# A helical minibinder for the ribosome maturation protein DarP

The target was DarP, the dual-action ribosomal maturation protein of Pseudomonadota. The site was a mostly helical surface that mixed aliphatic side chains with arginines and aromatic rings.

Target sequence, possibly a single domain of the protein: MPWDEETQEFIYAERPNKTLIKRELEGLQALIKRIIALPQVHFDEVPMSDDMREQFVLARRIERGALNRHIRYMSGRIHEEDMDAMVAVMDRQGLPQKAAVERLHRVEGWRDKLIAGDNALLTELVNTLPGCDVQYLRQMVRNANKEAKAKKSPKSARLLFKYLNELDEQQDKG

Starting 65-residue minibinder: QSAEELIAEAQDYFEAFKRAYRASGGAESAAMSDDEIQRMGYAQYMELIEGDDEAEEIFEEFLRQ

In silico complex, binder last:
């Protein structure tokens, strides 16, 4: 089956503007865009690792060209931060983050249940997320378990999260 | 995305990367050459395009130039 959405599943031209706007407001990319746009005083208060802070400092300097790529890159990694702490600070600043937190918890829950061996969930996700590759999911689950037993970097768990998140963000395409 | 568009995007990214690095940085930043900073930016940009096979191929060919 040709896999082609980020990379081109069916060369979908574009989703309706309303659907695209809704997904950006509810997704991790929307959260990242809000953090990028914070006044410096508020940005300095958001808790994050030194590595992620460097990524935001860079993102705040990118004008147009690569900004969307950098935001997408960050969206695959921001779940490794203490997102609850991050959002708690932003809520005190008066910035509503409910949809982004709900998406984060949903995708994290999927990743963790799949790694734990939840085959019913695996079947459900393949049937409900367009373009979901069952063999890739199984491979990432196997690799994540091997990496955890060997106490290695959780690369495969991170890739599994990124994959599920991208599929979830693209759900309305098709 | 055409190869020309990707390369232009990468070059804009490198300028932003250089500006961010110089803005963060004290004596260590001032001592590094623009070429050294650009190589750091290349490594970061490769992470941005990871998984986009067409972009990786285009950018790797650009680097071989």
């Amino acid at each position: 089956m040709p896999w082609d959405e980020e990379t081109q599943e069916f060369i979908y031209a574009e989703r309706p503007n309303k659907t695209l706007i809704k997904r950006e407001l509810e997704g991790l990319q929307a959260l990242i865009k809000r953090i990028i746009a914070l006044p410096q005083v508020h940005f300095d208060e958001v808790p994050m690792s030194d590595d992620m802070r460097e990524q935001f400092v860079l993102a705040r300097r990118i004008e147009r060209g690569a900004l969307n790529r950098h935001i997408r890159y960050m969206s695959g990694r921001i779940h490794e931060e203490d997102m609850d702490a991050m959002v708690a600070v932003m809520d005190r600043q008066g910035l509503p983050q409910k949809a982004a937190v709900e998406r984060l918890h949903r995708v994290e829950g999927w990743r963790d249940k799949l790694i734990a061996g939840d085959n019913a969930l695996l079947t459900e996700l393949v049937n409900t997320l367009p373009g979901c590759d069952v063999q890739y999911l199984r491979q990432m689950v196997r690799n994540a378990n091997k990496e955890a037993k060997a106490k290695k970097s959780p690369k495969s768990a991170r890739l599994l999260f990124k994959y599920l998140n991208e599929l979830d963000e693209q759900q309305d395409k098709g | 995305q055409s190869a020309e568009e990707l390369i232009a995007e990468a070059q804009d990214y490198f300028e932003a990367f250089k500006r961010a690095y110089r803005a963060s940085g004290g004596a260590e930043s001032a001592a590094m050459s623009d070429d050294e900073i650009q190589r750091m930016g290349y490594a970061q940009y490769m992470e941005l395009i990871e998984g986009d096979d067409e972009a990786e191929e285009i950018f790797e060919e650009f680097l071989r130039q």

In the starting model, binder helix 1 lay against target Leu58, Arg61, Ile62, Gly65 and Ala66, while helix 3 covered target Arg69, His70 and Tyr73. All structures were computed, and the effect of each change on binding was likewise calculated, not measured. Every design was made from, and compared with, the current lead, which was initially the starting sequence.

## The contact faces of helices 1 and 3

The first design combined D12N, Y13L, E47M and I49L. Binder Tyr13 had packed against target Leu58, Ile62 and Ala66, Glu47 against target Tyr73, and Ile49 against target Arg69, while Asp12 had no stable partner. The set was predicted to be strongly deleterious. No reliable binding pose emerged. Leucine may have been too short to span the surface beneath the tyrosine ring, although the other mutations could have contributed.

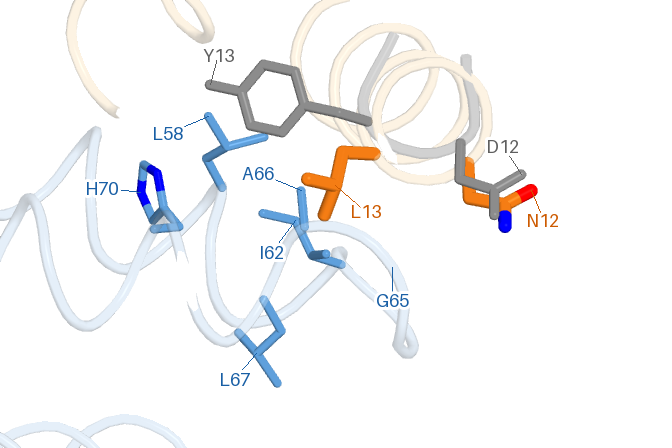
Y13L and D12N laid onto the earlier pose near target Leu58, Ile62, Ala66 and His70, with old side chains gray, new ones orange and target residues blue. Dashes in these pictures mark polar contacts in a single prediction; some don't hold up in repeat predictions, and the text doesn't count them.

L6Y, Y13F, R19Y and I49Y introduced aromatic rings together. Besides Tyr13 and Ile49, they replaced binder Leu6, which grazed target Arg69, and Arg19, which hydrogen-bonded to the backbone of target Arg61. The prediction was deleterious, and the binder could not be placed with confidence. Phenylalanine preserved the ring at position 13, so the missing hydroxyl or the bulk added elsewhere may have been responsible.

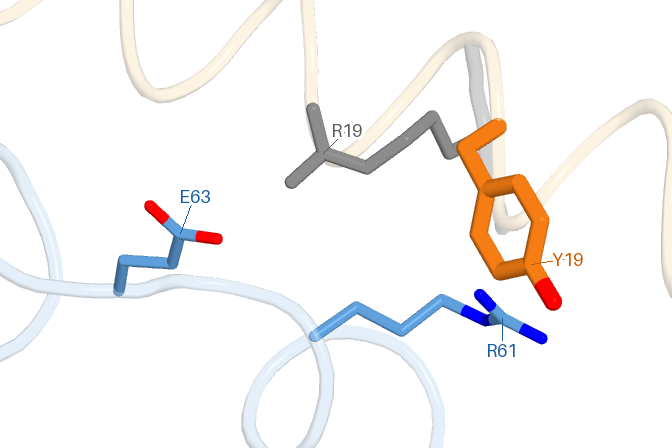
R19Y laid onto the earlier pose beside target Arg61 and Glu63.

Next came I7L, E9D, A20L and E47R. Binder Glu9 had rested on target Gly65 and Ala66 and formed a salt bridge with Arg69. Ala20 had touched target Leu58 and Arg61, Glu47 lay on target Tyr73, and Ile7 made no lasting contact. This combination was predicted to be highly deleterious, leaving no trustworthy pose. Aspartate has less reach than glutamate, and leucine might have crowded the space that alanine occupied.

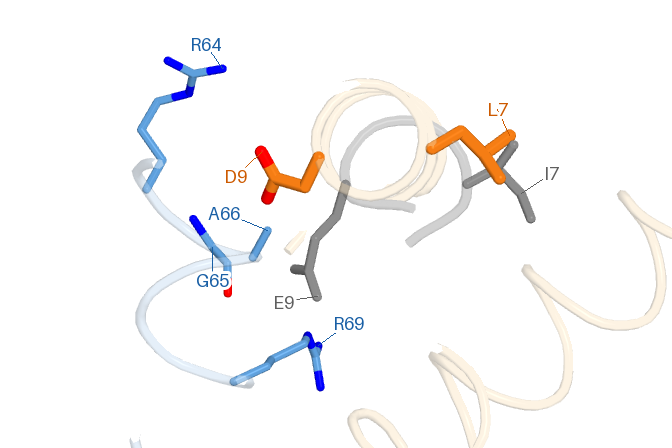
E9D and I7L, shown with target Arg64, Gly65, Ala66 and Arg69.

## The end of helix 1 and the central contacts

R19Q, S24L and E47H altered the binder arginine that bonded to the backbone of target Arg61, a serine with no steady partner, and the glutamate on target Tyr73. Together they were predicted to be beneficial, and this design became the current lead. Leu24 now packed against target Glu54 and Val57, His47 kept the Tyr73 contact, and Gln19 only brushed Arg61. Binder Ala20 shifted from target Arg61 to Val57, while Ala16 picked up Arg61. The added nonpolar packing plausibly outweighed the lost hydrogen bond, though no mutation was tested alone.

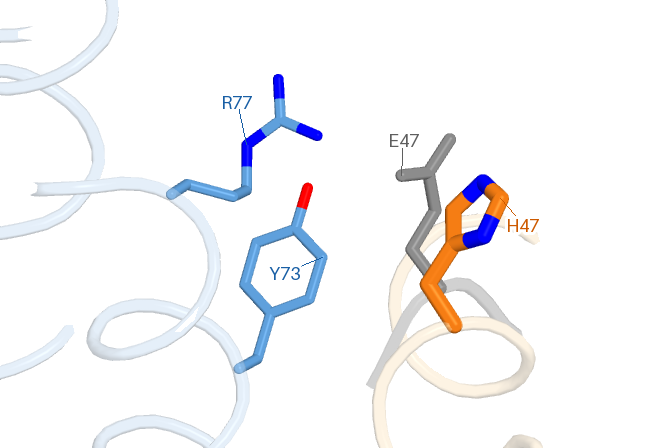
E47H beside target Tyr73 and Arg77.

A16I, F17L and L48R followed. Binder Ala16 had contacted target Arg61 and Ile62, Phe17 had contacted target Leu58, and Leu48 sat among target Arg69, His70 and Tyr73. Their predicted effect was deleterious. The binder moved to a different surface, with Ile16 on target Leu104, Phe161 and Asn165, and Leu17 on target Ala100 and Val101. Arg48 paired with target Glu108 but lay near the like-charged Arg111. A positive charge at position 48 probably suited the original site poorly, given the neighbouring target Arg69.

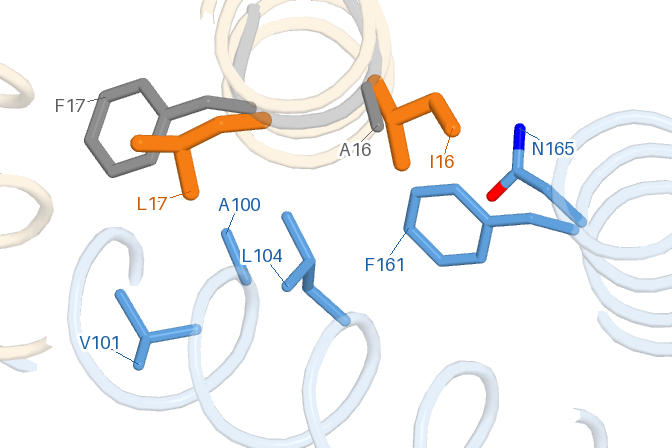
A16I and F17L, with the old binder laid onto the new pose, near target Ala100, Val101, Leu104, Phe161 and Asn165.

Another design carried E9S, D12Y, A23I and L48I. Binder Glu9 and Leu48 both engaged target Arg69 and its neighbours, Ala23 grazed target Arg61, and Asp12 had no regular contact. A strongly deleterious effect was predicted, with no dependable pose. Serine could not supply the salt bridge of Glu9, and isoleucine, which branches nearer the backbone than leucine, may have fitted poorly at position 48.

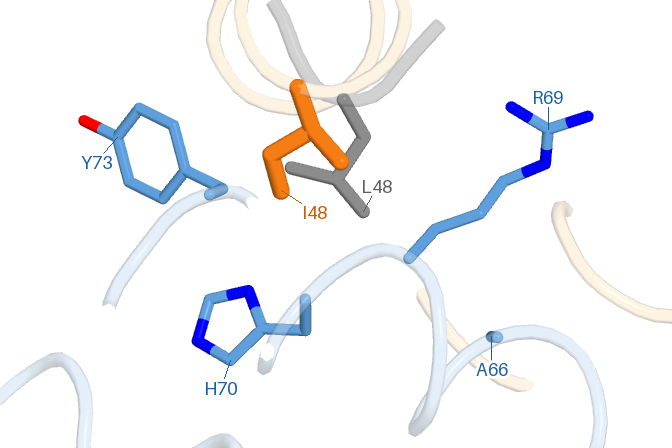
L48I among target Ala66, Arg69, His70 and Tyr73.

## Around target Arg61 and Tyr73

A20V, A23E, G41A and E57R were introduced together. Binder Ala20 had packed on target Val57 and Leu58, Ala23 had only just reached target Arg61, and binder Gly41 and Glu57 had no steady target contacts. The mutations were predicted to be beneficial and were carried forward. Val20 added target Arg61 to its packing partners, and Glu23 formed a salt bridge with the same arginine. Binder Glu9 lost its bridge to target Arg69, and Ala16 loosened from target Arg61 and Ile62.

Supporting the hydrocarbon stem of an arginine while pairing its charged tip was a plausible source of the gain. Binder Ala41 and Arg57 still made no stable contact, but could have helped indirectly, since alanine favors a helix more than glycine does.

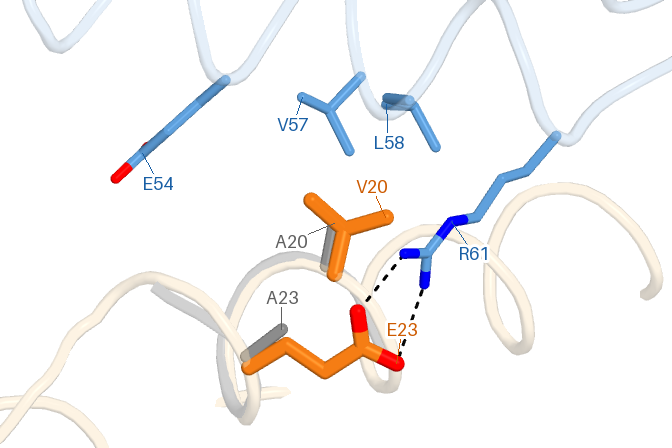
A20V and A23E, with the old binder laid onto the new pose, near target Glu54, Val57, Leu58 and Arg61.

The next set was A27E, M32K, H47R and I49L. Binder His47 had packed against target Tyr73 and Ile49 against target Arg69, whereas Ala27 and Met32 lacked stable partners. Computation rated the set beneficial, making it the current lead. Arg47 and Leu49 kept their predecessors' contacts, Glu27 and Lys32 gained none, and binder Tyr13 acquired a hydrogen bond to target His70. Arginine can lie favorably across an aromatic ring, and small packing adjustments may have brought Tyr13 within reach of the histidine. Arg47 and Leu49 had each appeared in an earlier, poorly rated design, showing that a group's result need not apply to every member.

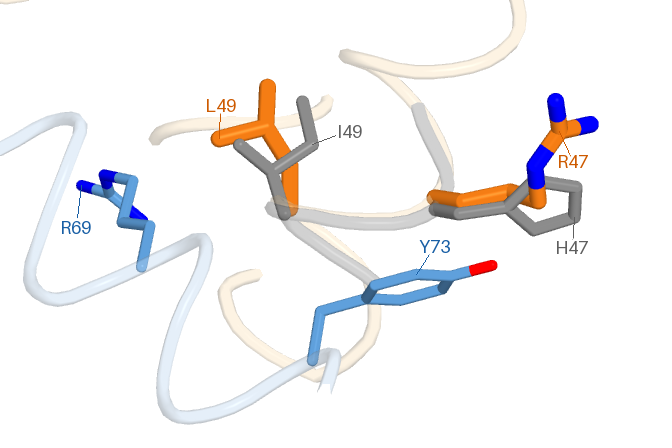
I49L and H47R beside target Arg69 and Tyr73.

## Polar edges and the Tyr13 patch

E9M, E23L, Q44V and Y45H changed both contact helices. In the current lead, binder Glu9 lay on target Gly65, Glu23 paired with target Arg61, Gln44 packed on target Tyr73, and Tyr45 skimmed target Arg69. The design was predicted to be markedly deleterious and yielded no credible pose. Removing acidic side chains probably reduced the binder's charge match with this arginine-rich surface.

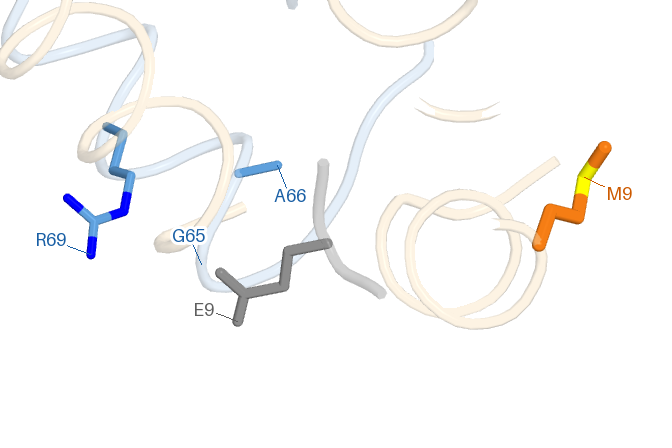
E9M laid onto the earlier pose near target Gly65, Ala66 and Arg69.

L6W, Y13Q, A16Y and Q44F redistributed the aromatic side chains. Binder Tyr13 now covered target Leu58, Ile62, Ala66 and His70, and Gln44 lay on target Tyr73. Leu6 lightly touched target Arg69, as Ala16 did target Leu58, Arg61 and Ile62. Here the forecast was strongly deleterious, and the complex could not be modelled confidently. Glutamine can hydrogen-bond but lacks a broad nonpolar face, and the new rings elsewhere apparently did not compensate.

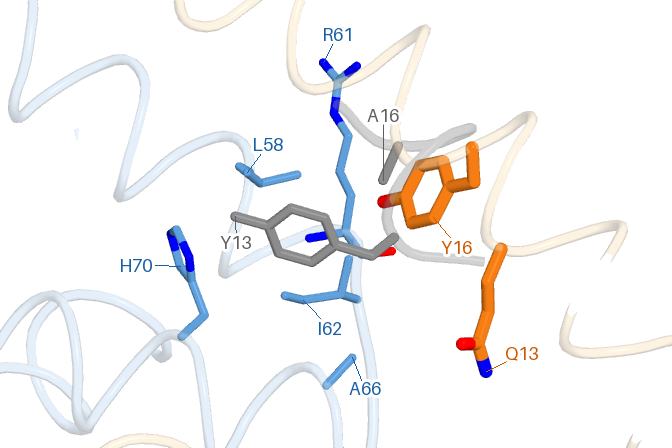
Y13Q and A16Y laid onto the earlier pose near target Leu58, Arg61, Ile62, Ala66 and His70.

## Around target Arg69 and His70

S33T, R47H and D52E were comparatively conservative. Binder Ser33 had no steady partner, Arg47 packed on target Tyr73, and Asp52 formed a salt bridge with target Arg69. The trio was predicted to be deleterious. Glu52 kept the bridge and Glu9 regained its own, while Thr33 remained without contact. However, His47 did not hold onto target Tyr73, and Tyr13 lost both its packing and its hydrogen bond with target His70. Those losses seemed to outweigh the extra salt bridge. Histidine had packed at position 47 in an earlier lead, so its fit probably depended on its surroundings.

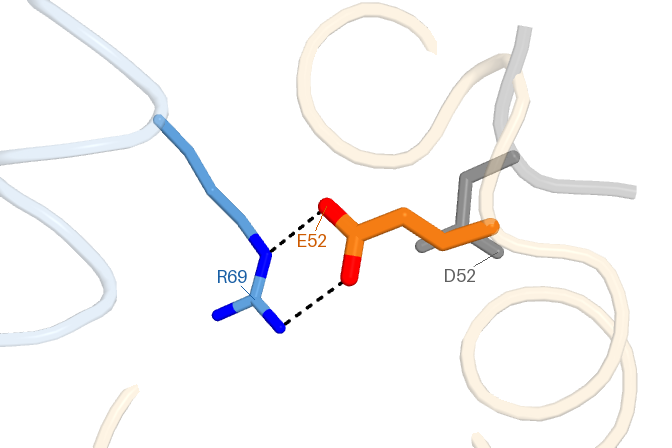
D52E beside target Arg69.

Q1I, Y13Q, Y45H and L48I were then combined. Binder Gln1 had hydrogen-bonded to target Arg69, which Tyr45 grazed, and Tyr13 and Leu48 both packed against target His70 and its neighbours. The predicted result was severely deleterious. With no convincing pose, the cause remained uncertain, but disturbing the main packing residue of each helix was a likely factor.

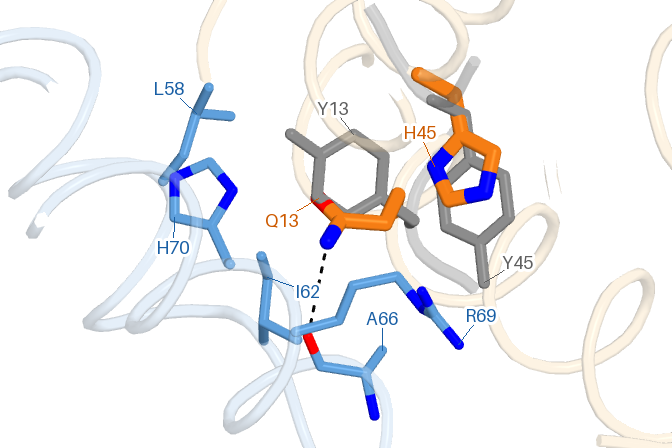
Y13Q and Y45H, shown with target Leu58, Ile62, Ala66, Arg69 and His70.

Y13T, V20I and L48Y altered the same pair around target His70, along with the binder valine that contacted target Val57, Leu58 and Arg61. These mutations were predicted to be strongly deleterious, and no pose was well supported. Threonine offered a hydroxyl without the reach of tyrosine, while a ring at position 48 may have been too large.

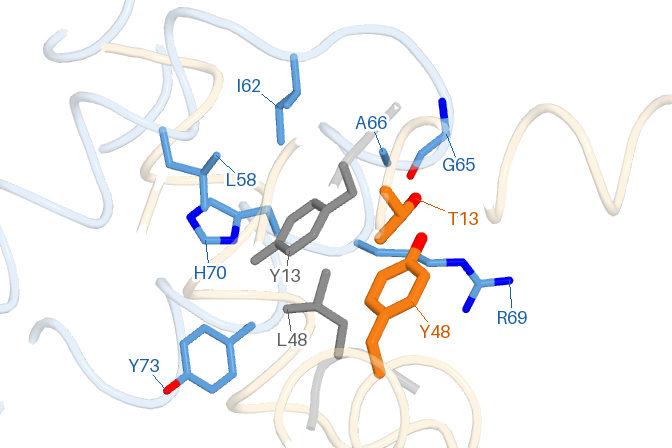
Y13T and L48Y laid onto the earlier pose near target Leu58, Ile62, Ala66, Arg69, His70 and Tyr73.

Y45L, R47S, L48F and A55L focused on helices 3 and 4. Binder Tyr45 and Ala55 had marginal contact with target Arg69, Arg47 lay on target Tyr73, and Leu48 touched target Arg69, His70 and Tyr73. Modelling indicated a highly deleterious effect, without a reliable placement. Serine was probably too short to cover the target tyrosine, and phenylalanine may have overfilled the space occupied by leucine.

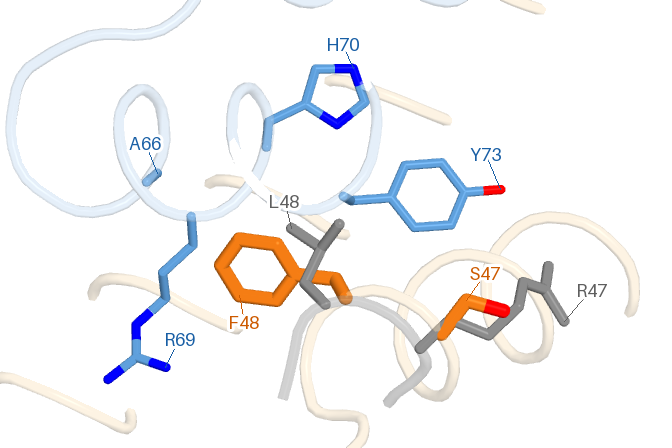
L48F and R47S near target Ala66, Arg69, His70 and Tyr73.

## The N-terminus and the length of helix 1

Q1F, L6P, Y13R and F17M replaced binder Gln1 and Leu6, both at target Arg69, Tyr13 on the patch from target Leu58 to His70, and Phe17, which by then only brushed target Leu58. The combination was predicted to be strongly deleterious, and the binder had no confident position. Proline could have disrupted helix 1, and arginine placed a charge against a largely nonpolar patch.

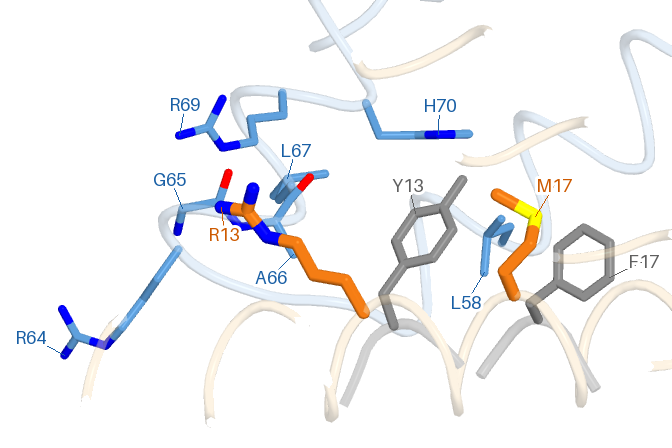
Y13R and F17M laid onto the earlier pose near target Leu58, Ala66, Arg69 and His70.

E9K, F17H and G25K also fell in helix 1. Binder Glu9 had packed on target Gly65, while Phe17 and Gly25 grazed target Leu58 and Glu54, respectively. The prediction for this design was strongly deleterious. Lys25 formed a salt bridge with target Glu54 and His17 packed on target Leu58, but Lys9 scarcely reached target Gly65. These contacts alone did not explain so large a drop, although reversing a charge near target Arg69 may have been costly.

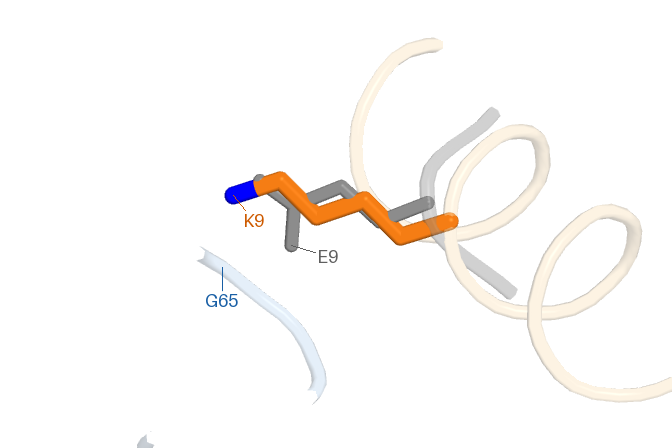
E9K, with the old binder laid onto the new pose, beside target Gly65.

## What the DarP surface favored

The best design overall carried R19Q, A20V, A23E, S24L, A27E, M32K, G41A, E47R, I49L and E57R. It was predicted to be far better than the start, with a confidently modelled interface.

Final sequence: QSAEELIAEAQDYFEAFKQVYRELGGEESAAKSDDEIQRMAYAQYMRLLEGDDEAERIFEEFLRQ

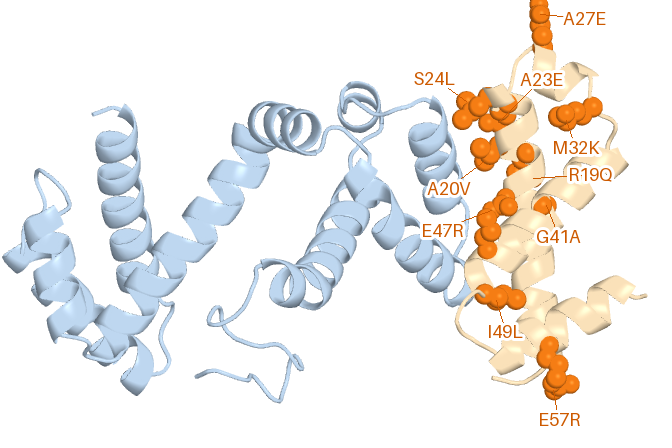
The final complex, with the target pale blue, the binder pale orange and side chains differing from the start as orange spheres.

The predictions favored binder Tyr13, with its ring across target Leu58, Ile62 and Ala66 and a hydrogen bond to His70, and binder Leu48 among target Arg69, His70 and Tyr73. Every design that replaced either fared worse, though always with other mutations present. Aliphatic binder residues, Val20 and Leu24, extended the packing toward target Val57, while the long polar side chains of Gln44 and Arg47 covered target Tyr73.

The target's arginines were best met with both packing and opposite charge: binder Val20 and Glu23 at Arg61, and Leu49 and Asp52 at Arg69, supported by a hydrogen bond from Gln1. Glutamate was also preferred at binder position 9, against target Gly65, even without its salt bridge. The predictions argued against positive charge at binder positions 9, 13 and 48, against smaller side chains at 13, and against aromatic or beta-branched ones at 48. An added salt bridge was not enough in designs that weakened existing packing.